Tuning a minibinder against thioredoxin domain-containing protein 17

The starting design is a 71-residue minibinder that lays two helices against thioredoxin domain-containing protein 17 from leafhoppers (Cicadellidae). Every structure and outcome here comes from computation rather than measurement.

Target sequence: MVVKHTVEGYEEYLKLLKELEEKKAKVYILFTGSLNNQGVSWCPDCVQAEPAIEEVVNKLPDTVVFVKVLVGNREFWKDKECPFRKDKKVHLSSLPTIVKWNNPERLEGNDFANKEIIEMAFEEDL

Starting design: NEILERIKRLKKIIKTILRLLWVLRGKVRIKIEEGDEEDGEDLEELYKIVEEAIKIGIKIYVELEELEKKQ

Backbone model:
Amino acid sequence: MVVKHTVEGYEEYLKLLKELEEKKAKVYILFTGSLNNQGVSWCPDCVQAEPAIEEVVNKLPDTVVFVKVLVGNREFWKDKECPFRKDKKVHLSSLPTIVKWNNPERLEGNDFANKEIIEMAFEEDL
Amino acid sequence: NEILERIKRLKKIIKTILRLLWVLRGKVRIKIEEGDEEDGEDLEELYKIVEEAIKIGIKIYVELEELEKKQ
């Protein structure tokens, strides 16, 4: 069963990824919008994509780590100075985004419209 | 079954193209964010071209998936 983590904010993201890097873990990261006061994500594209993402992720073996990063509220994300946008490793431009850690491949935007494409992205570990 | 094997081969080809396009899209995004203003409009146009190519590849892959299921 895949090893899952959920963290919120840029500092917790850095802390967790530093730990995972030291363990030489194979990591997939989903960057998504945080929940508002009503427990609802402000990011409609994230809400639409996440059920299919979770279905595929739940098929992954325990040799894979899946990290969900809640980037912050909408105002924080839309700021051009958002640290996730400025970060030289991830350089985010949209949500949701899946990054394969230490690999240039990433999924974003319309890539999530088809579950088949999500499955293809993880297929080496399925 | 020759048709099924041809479908599987085409799926591998499109998958390879999509993975290369995903890498290219990432590299273009990084260049845009690095703030090379003299190339900014050209890079945004290139990003859109790569996105359109990805959309086409996705449509082909999904169609091949559906054809494979019918075999």

On the binder's first helix, W22 rests against target L107, I117 and M120 and hydrogen-bonds to D111, while binder L18 touches target M120. Around them, binder K15, R19 and R25 form salt bridges with the target's acidic side chains. The second helix sets I58 and Y61 against target I117.

Each design is made from, and compared with, the best so far, called the parent. Mutations are always in the binder.

Problem 1. Relative to the parent, is R19F/R29Y/Y47Q predicted to be a tighter or a looser binder?

Solution. Looser. F19 still touches target E105 but loses the salt bridge, along with a hydrogen bond to the target's M120 backbone. Y29 only grazes target S93, and Q47 drops the hydrogen bond to target E108. Any of these losses could matter, and the parent stays.

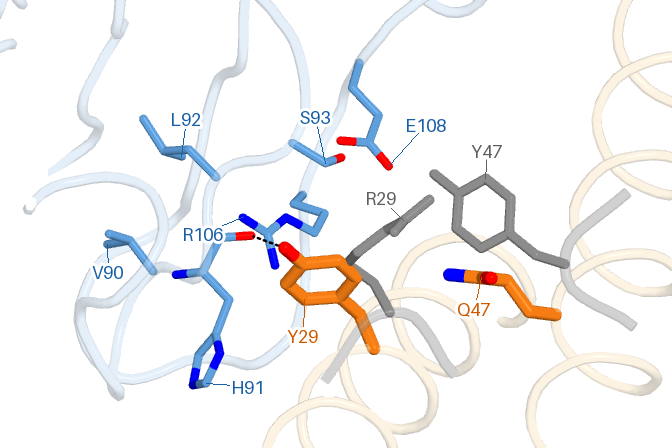
R29Y and Y47Q near target S93, R106 and E108, with old side chains gray, new ones orange and target residues blue. Here and below, any dashes link polar atoms that lie close in one sampled model; the text goes by what most predictions agree on, which may be fewer bonds.

Problem 2. Is L18I expected to be harmful or helpful?

Solution. Helpful, apparently. Both side chains lie against target M120, and binder K55 now reaches target N110. Isoleucine branches closer to the backbone and may fit the methionine better, though the contacts do not show why. L18I is carried forward.

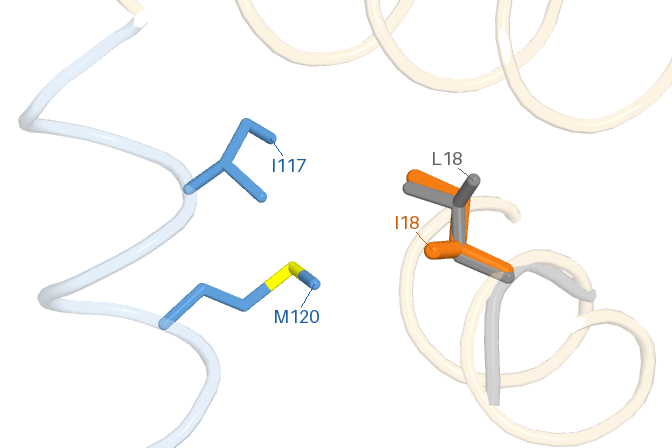
L18I beside target I117 and M120.

Problem 3. Is I58V favourable or unfavourable for predicted binding?

Solution. Strongly unfavourable. Valine, one carbon smaller, still touches target I117. Binder K55 leaves target N110, while binder R19 gains a salt bridge to target E123. These modest shifts do not explain so large a drop. The parent stays.

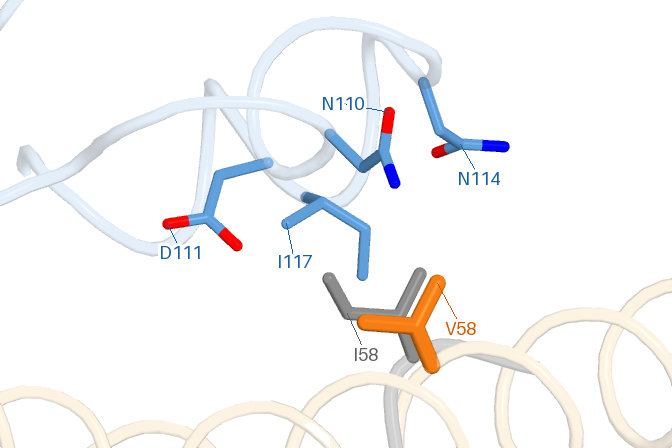
I58V among target N110, D111, N114 and I117.

Problem 4. How would you characterise the impact of R19K/I54Y on the modelled bound state?

Solution. It is destabilised. K19 pairs with target E123, giving up arginine's salt bridges to E105 and E124 and its hydrogen bonds to the target backbone. On the second helix, Y54 hydrogen-bonds to target D111, which isoleucine hardly reaches, and binder W22 loses its hold there. Tyrosine may be competing for the aspartate. Neither mutation is kept.

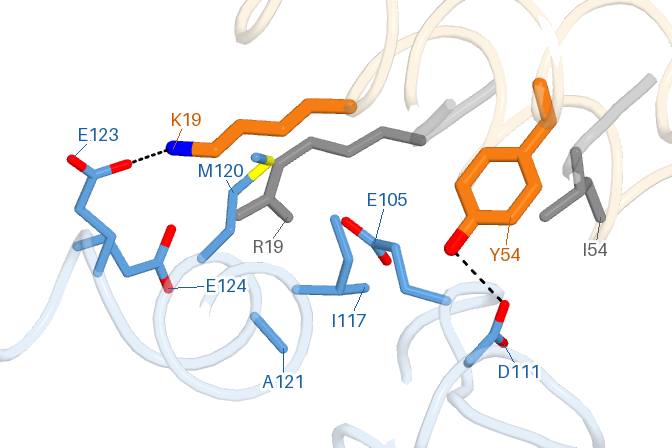
R19K and I54Y with target E105, D111, E123 and E124.

Problem 5. Is W22F/I30L predicted to bind more tightly or more loosely than the parent?

Solution. More loosely. F22 keeps target I117 and M120 but loses L107 and D111, as might be expected of a smaller ring without a hydrogen-bond donor. L30 loses isoleucine's contact with target H91, so the cost may be shared. The parent stays.

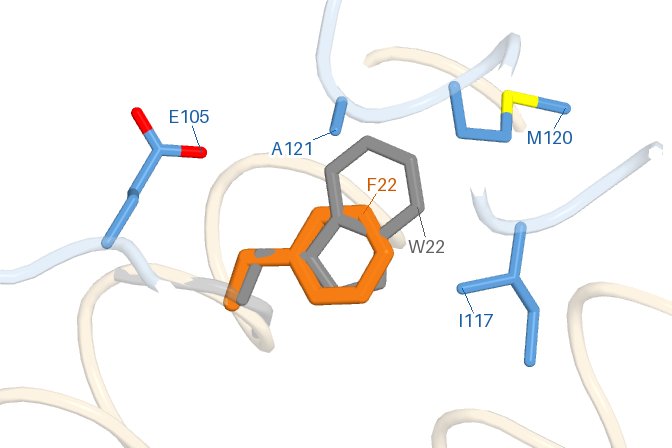
W22F near target E105, I117, M120 and A121, with the old binder laid onto the new pose.

Problem 6. Is R29K/I58T computed to be harmful or helpful?

Solution. Neither, apparently. K29 retains the hydrogen bond to target S93 and adds a salt bridge to E108. T58 keeps target I117 and adds N114. Threonine is about as small as valine, so either these gains offset a cost or size alone does not govern position 58. The parent stays.

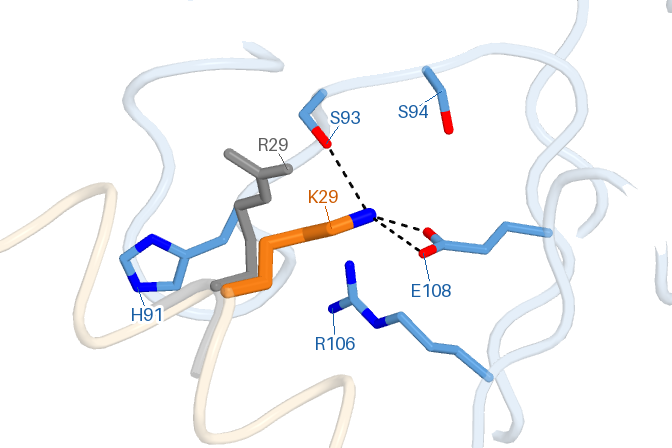
R29K near target H91, S93 and E108.

Problem 7. Is I18A/R19Q/Y61W favourable or unfavourable for modelled binding?

Solution. Very unfavourable. A18 scarcely reaches target M120, and neutral Q19 loses arginine's salt bridges and backbone hydrogen bonds. W61 keeps target M120, but both it and binder W22 lose target I117. Poorer coverage of this hydrophobic patch probably contributes. Nothing is kept.

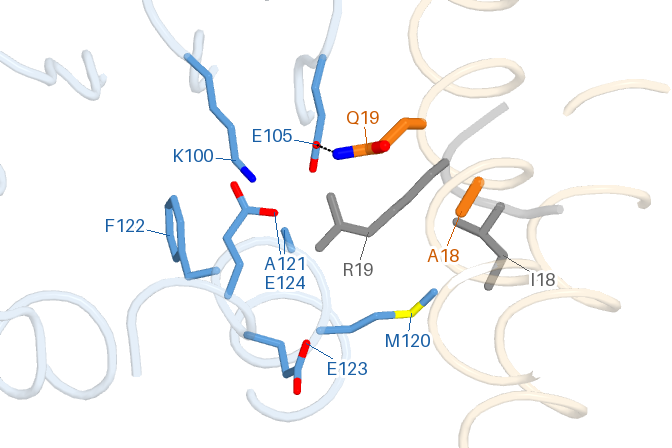
R19Q and I18A near target E105, M120 and E124.

Problem 8. What impact does K15E/I18V/E65P have on the predicted bound state?

Solution. It is greatly destabilised. The binder cannot be placed reliably, so its new contacts are unknown. E15 puts a negative charge where lysine pairs with target E123, V18 offers less surface to target M120, and P65 may disrupt the second helix. Any could be responsible, and the parent stays.

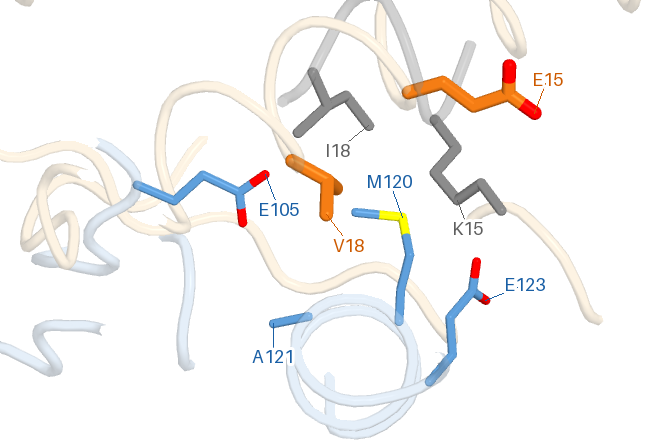
K15E and I18V near target M120 and E123, with the variant laid onto the parent's pose.

Problem 9. Relative to the parent, is R25L expected to be a tighter or a looser binder?

Solution. Much looser, with no dependable binding arrangement. In the parent, R25 forms salt bridges with target E108 and D111 and hydrogen-bonds to the R106 backbone. Leucine can do neither, which suggests that this polar network anchors the first helix. R25 stays.

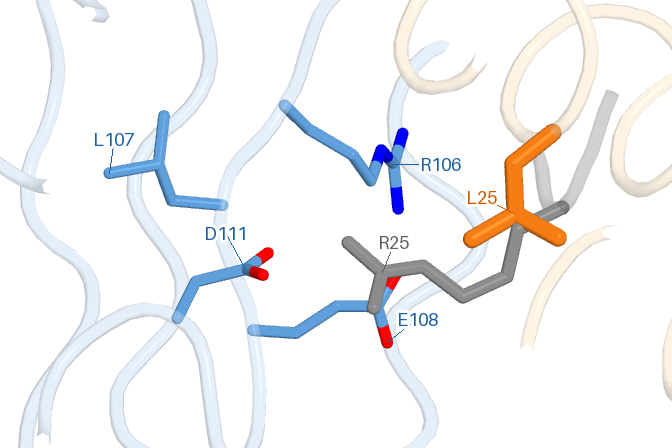
R25L beside target R106, E108 and D111.

Problem 10. Is Y61H predicted to be harmful or helpful?

Solution. Harmful, apparently. Tyrosine spans target I117 and M120, whereas histidine reaches only I117. Binder V62 also leaves target N114. The smaller, more polar ring seems a poorer cover for this hydrophobic surface, and Y61 stays.

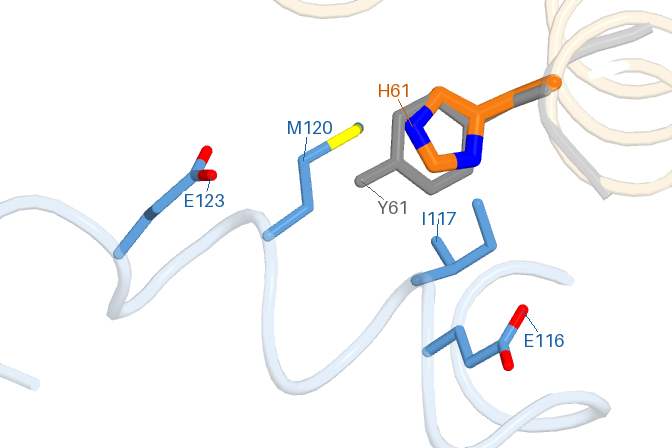
Y61H beside target E116, I117 and M120.

Problem 11. Is R25I favourable or unfavourable for computed binding?

Solution. Strongly unfavourable. As with leucine, the binder's placement becomes uncertain. Differently shaped hydrophobic side chains fare alike, supporting the idea that target E108 and D111 need a charged, hydrogen-bonding partner. The parent stays.

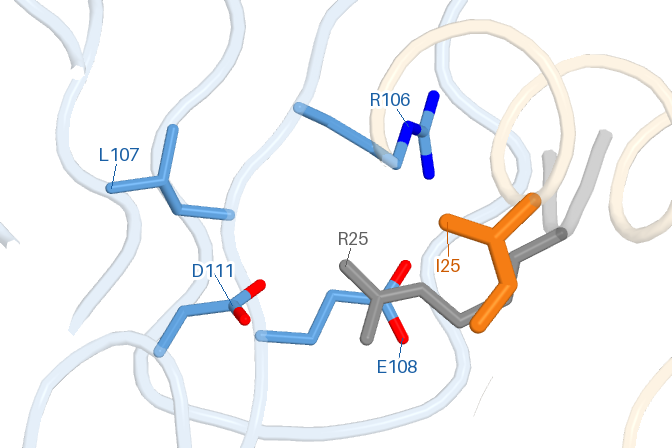
R25I beside target R106, E108 and D111.

Problem 12. How would you characterise the impact of K15R/L20K/G26E on the modelled bound state?

Solution. It is stabilised. R15 preserves lysine's contact with target M120 and salt bridge to E123, while position 20 stays off the interface. Where glycine makes no lasting contact, E26 forms a salt bridge with target R106. That pairing, or a steadier first helix without glycine, could explain the gain, though no mutation is tested alone. All three are carried forward.

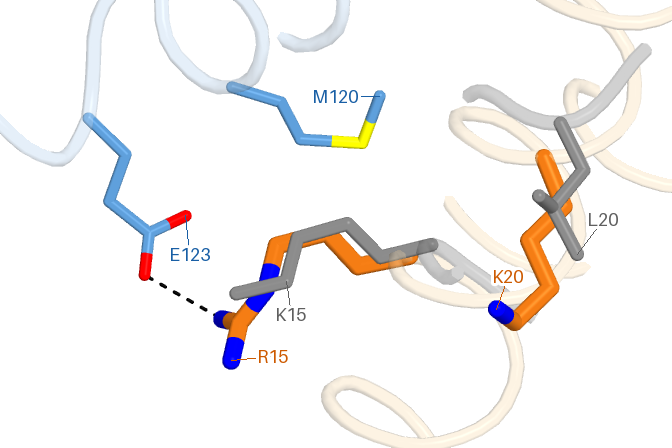
K15R and L20K with target M120 and E123.

Problem 13. Is R19K/E63K predicted to bind more tightly or more loosely than the parent?

Solution. More tightly. K19 still touches target E105 but lacks arginine's salt bridges and backbone hydrogen bonds, and position 63, on the second helix, engages the target neither before nor after. The contacts do not explain the gain, although it suggests that R19's bonds are dispensable here. Both mutations are carried forward.

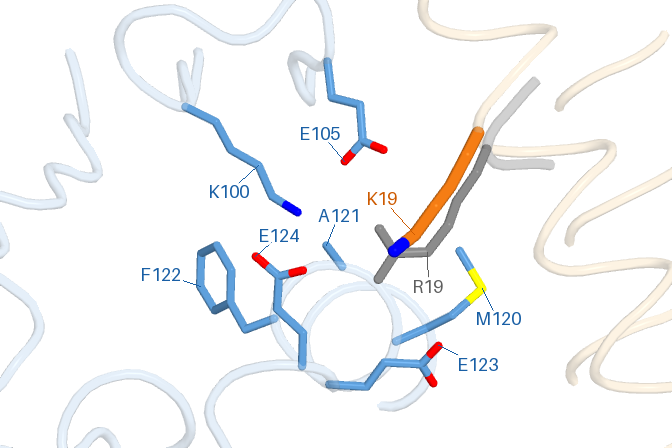
R19K near target K100, E105, M120 and E124.

Problem 14. Is G40L/Y61F expected to be harmful or helpful?

Solution. Very harmful, apparently. F61 covers target I117 and M120 as tyrosine does, and position 40 remains off the interface. Binder K19 trades target E105 for a hydrogen bond to the M120 backbone, and binder V62 leaves target N114. The missing hydroxyl may matter, or leucine may strain the fold where glycine fits; the contacts cannot decide. The parent stays.

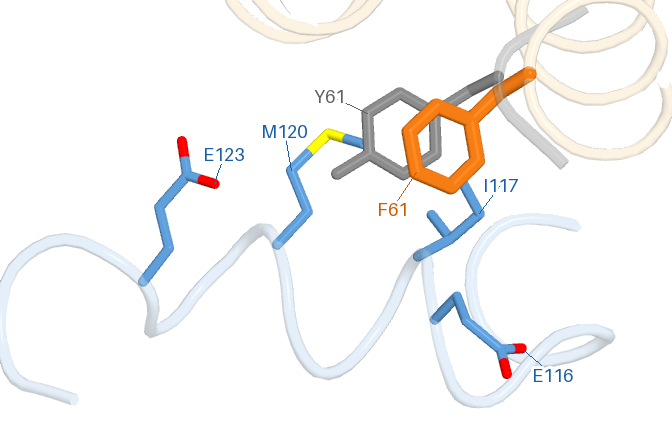
Y61F beside target E116, I117 and M120.

Problem 15. Is V23K/D42E favourable or unfavourable for predicted binding?

Solution. Unfavourable. K23 keeps valine's contact with target P104 and reaches E105, though without a salt bridge. Position 42 has no lasting target contact either way. Compact valine may suit the nonpolar proline ring better, but the cause is unclear. Neither mutation is kept.

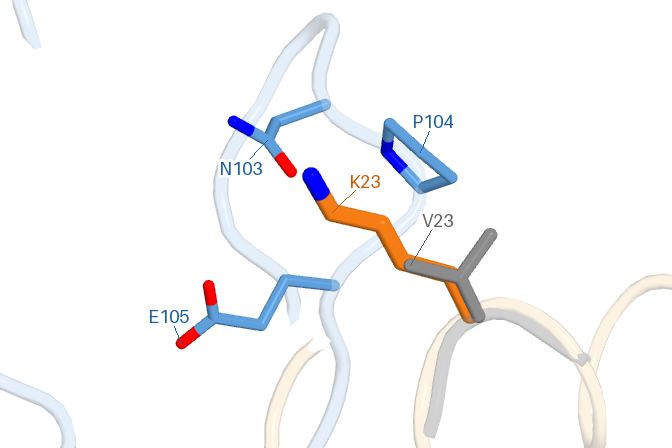
V23K beside target N103, P104 and E105.

Problem 16. What impact does I30N/E51N/E65R have on the computed bound state?

Solution. It is greatly destabilised. N30 gains a hydrogen bond to target H91, N51 removes a negative charge near target E108, and R65 turns a contact with target E116 into a salt bridge. Binder E26 shifts its packing from target R106 to P104. These mostly attractive changes do not account for the drop. The parent stays.

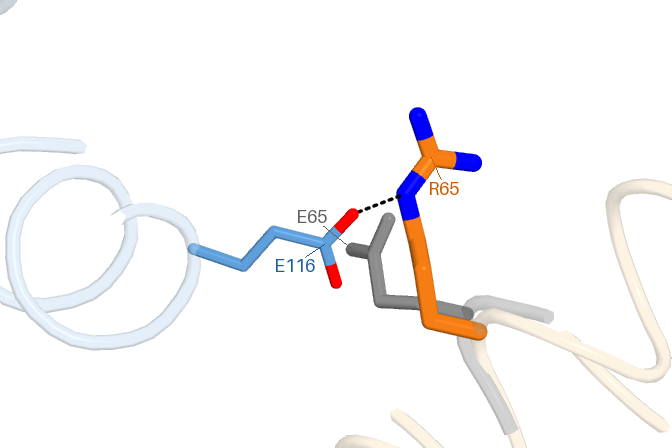
E65R beside target E116.

Problem 17. Relative to the parent, is R15Y/E33Q/I58Y modelled as a tighter or a looser binder?

Solution. Much looser. Y15 loses the salt bridge to target E123, while Q33 gains a hydrogen bond to target H91. Y58 keeps target I117 and bonds to D111, and binder W22 loses both. As with I54Y, a new tyrosine may be crowding out the tryptophan, though neither design isolates that effect. The parent stays.

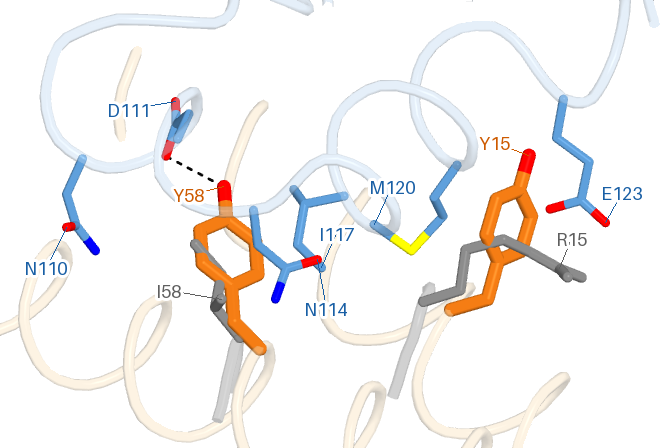
I58Y and R15Y with target D111, I117, M120 and E123.

Problem 18. Is E33V predicted to be harmful or helpful?

Solution. Neither, apparently. Valine rests against target H91, which glutamate only brushes, but extra contact with this loop seems to count for little. The parent stays.

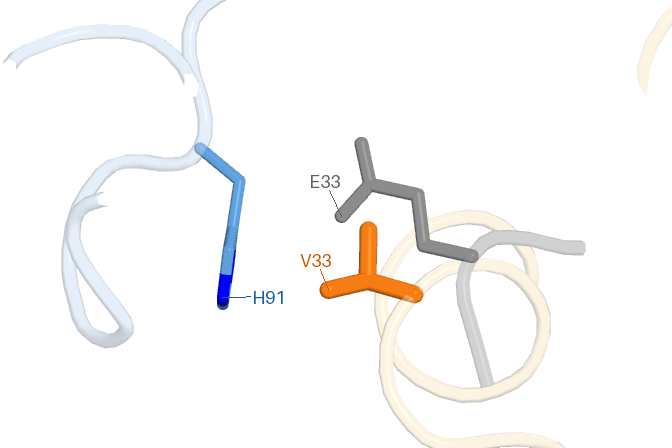
E33V beside target H91.

The best design overall comes from Problem 13. It carries K15R/L18I/R19K/L20K/G26E/E63K, has a confidently modelled interface and is predicted to bind far better than the starting design.

Final design: NEILERIKRLKKIIRTIIKKLWVLREKVRIKIEEGDEEDGEDLEELYKIVEEAIKIGIKIYVKLEELEKKQ

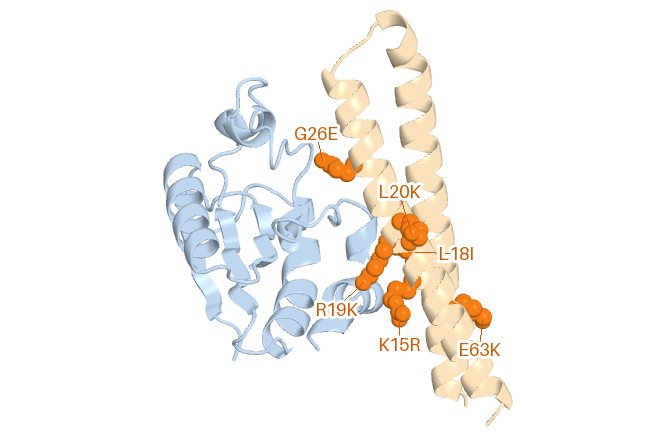
The whole final complex, with the target pale blue, the binder pale orange and side chains that differ from the start as orange spheres.

The predictions favour a binder that covers target I117 and M120 with well-fitted hydrophobic side chains: isoleucine at 18, tryptophan at 22, isoleucine at 58 and tyrosine at 61. Threonine at 58 is tolerated alongside R29K. Beside this patch, they favour arginine at 25, tied to target E108, D111 and the R106 backbone. With less certainty, because the mutations come in groups, they favour a positive residue at 15 facing target E123, lysine at 19 (together with K63), valine at 23 against target P104 and glutamate at 26 facing target R106.

They disfavour leucine or isoleucine at 25, valine at 58 and histidine at 61, as well as designs in which tyrosine at 54 or 58 takes target D111 from binder W22. Added contacts with target H91 or E116 do not reliably improve predicted binding, so preserving the central contacts comes first.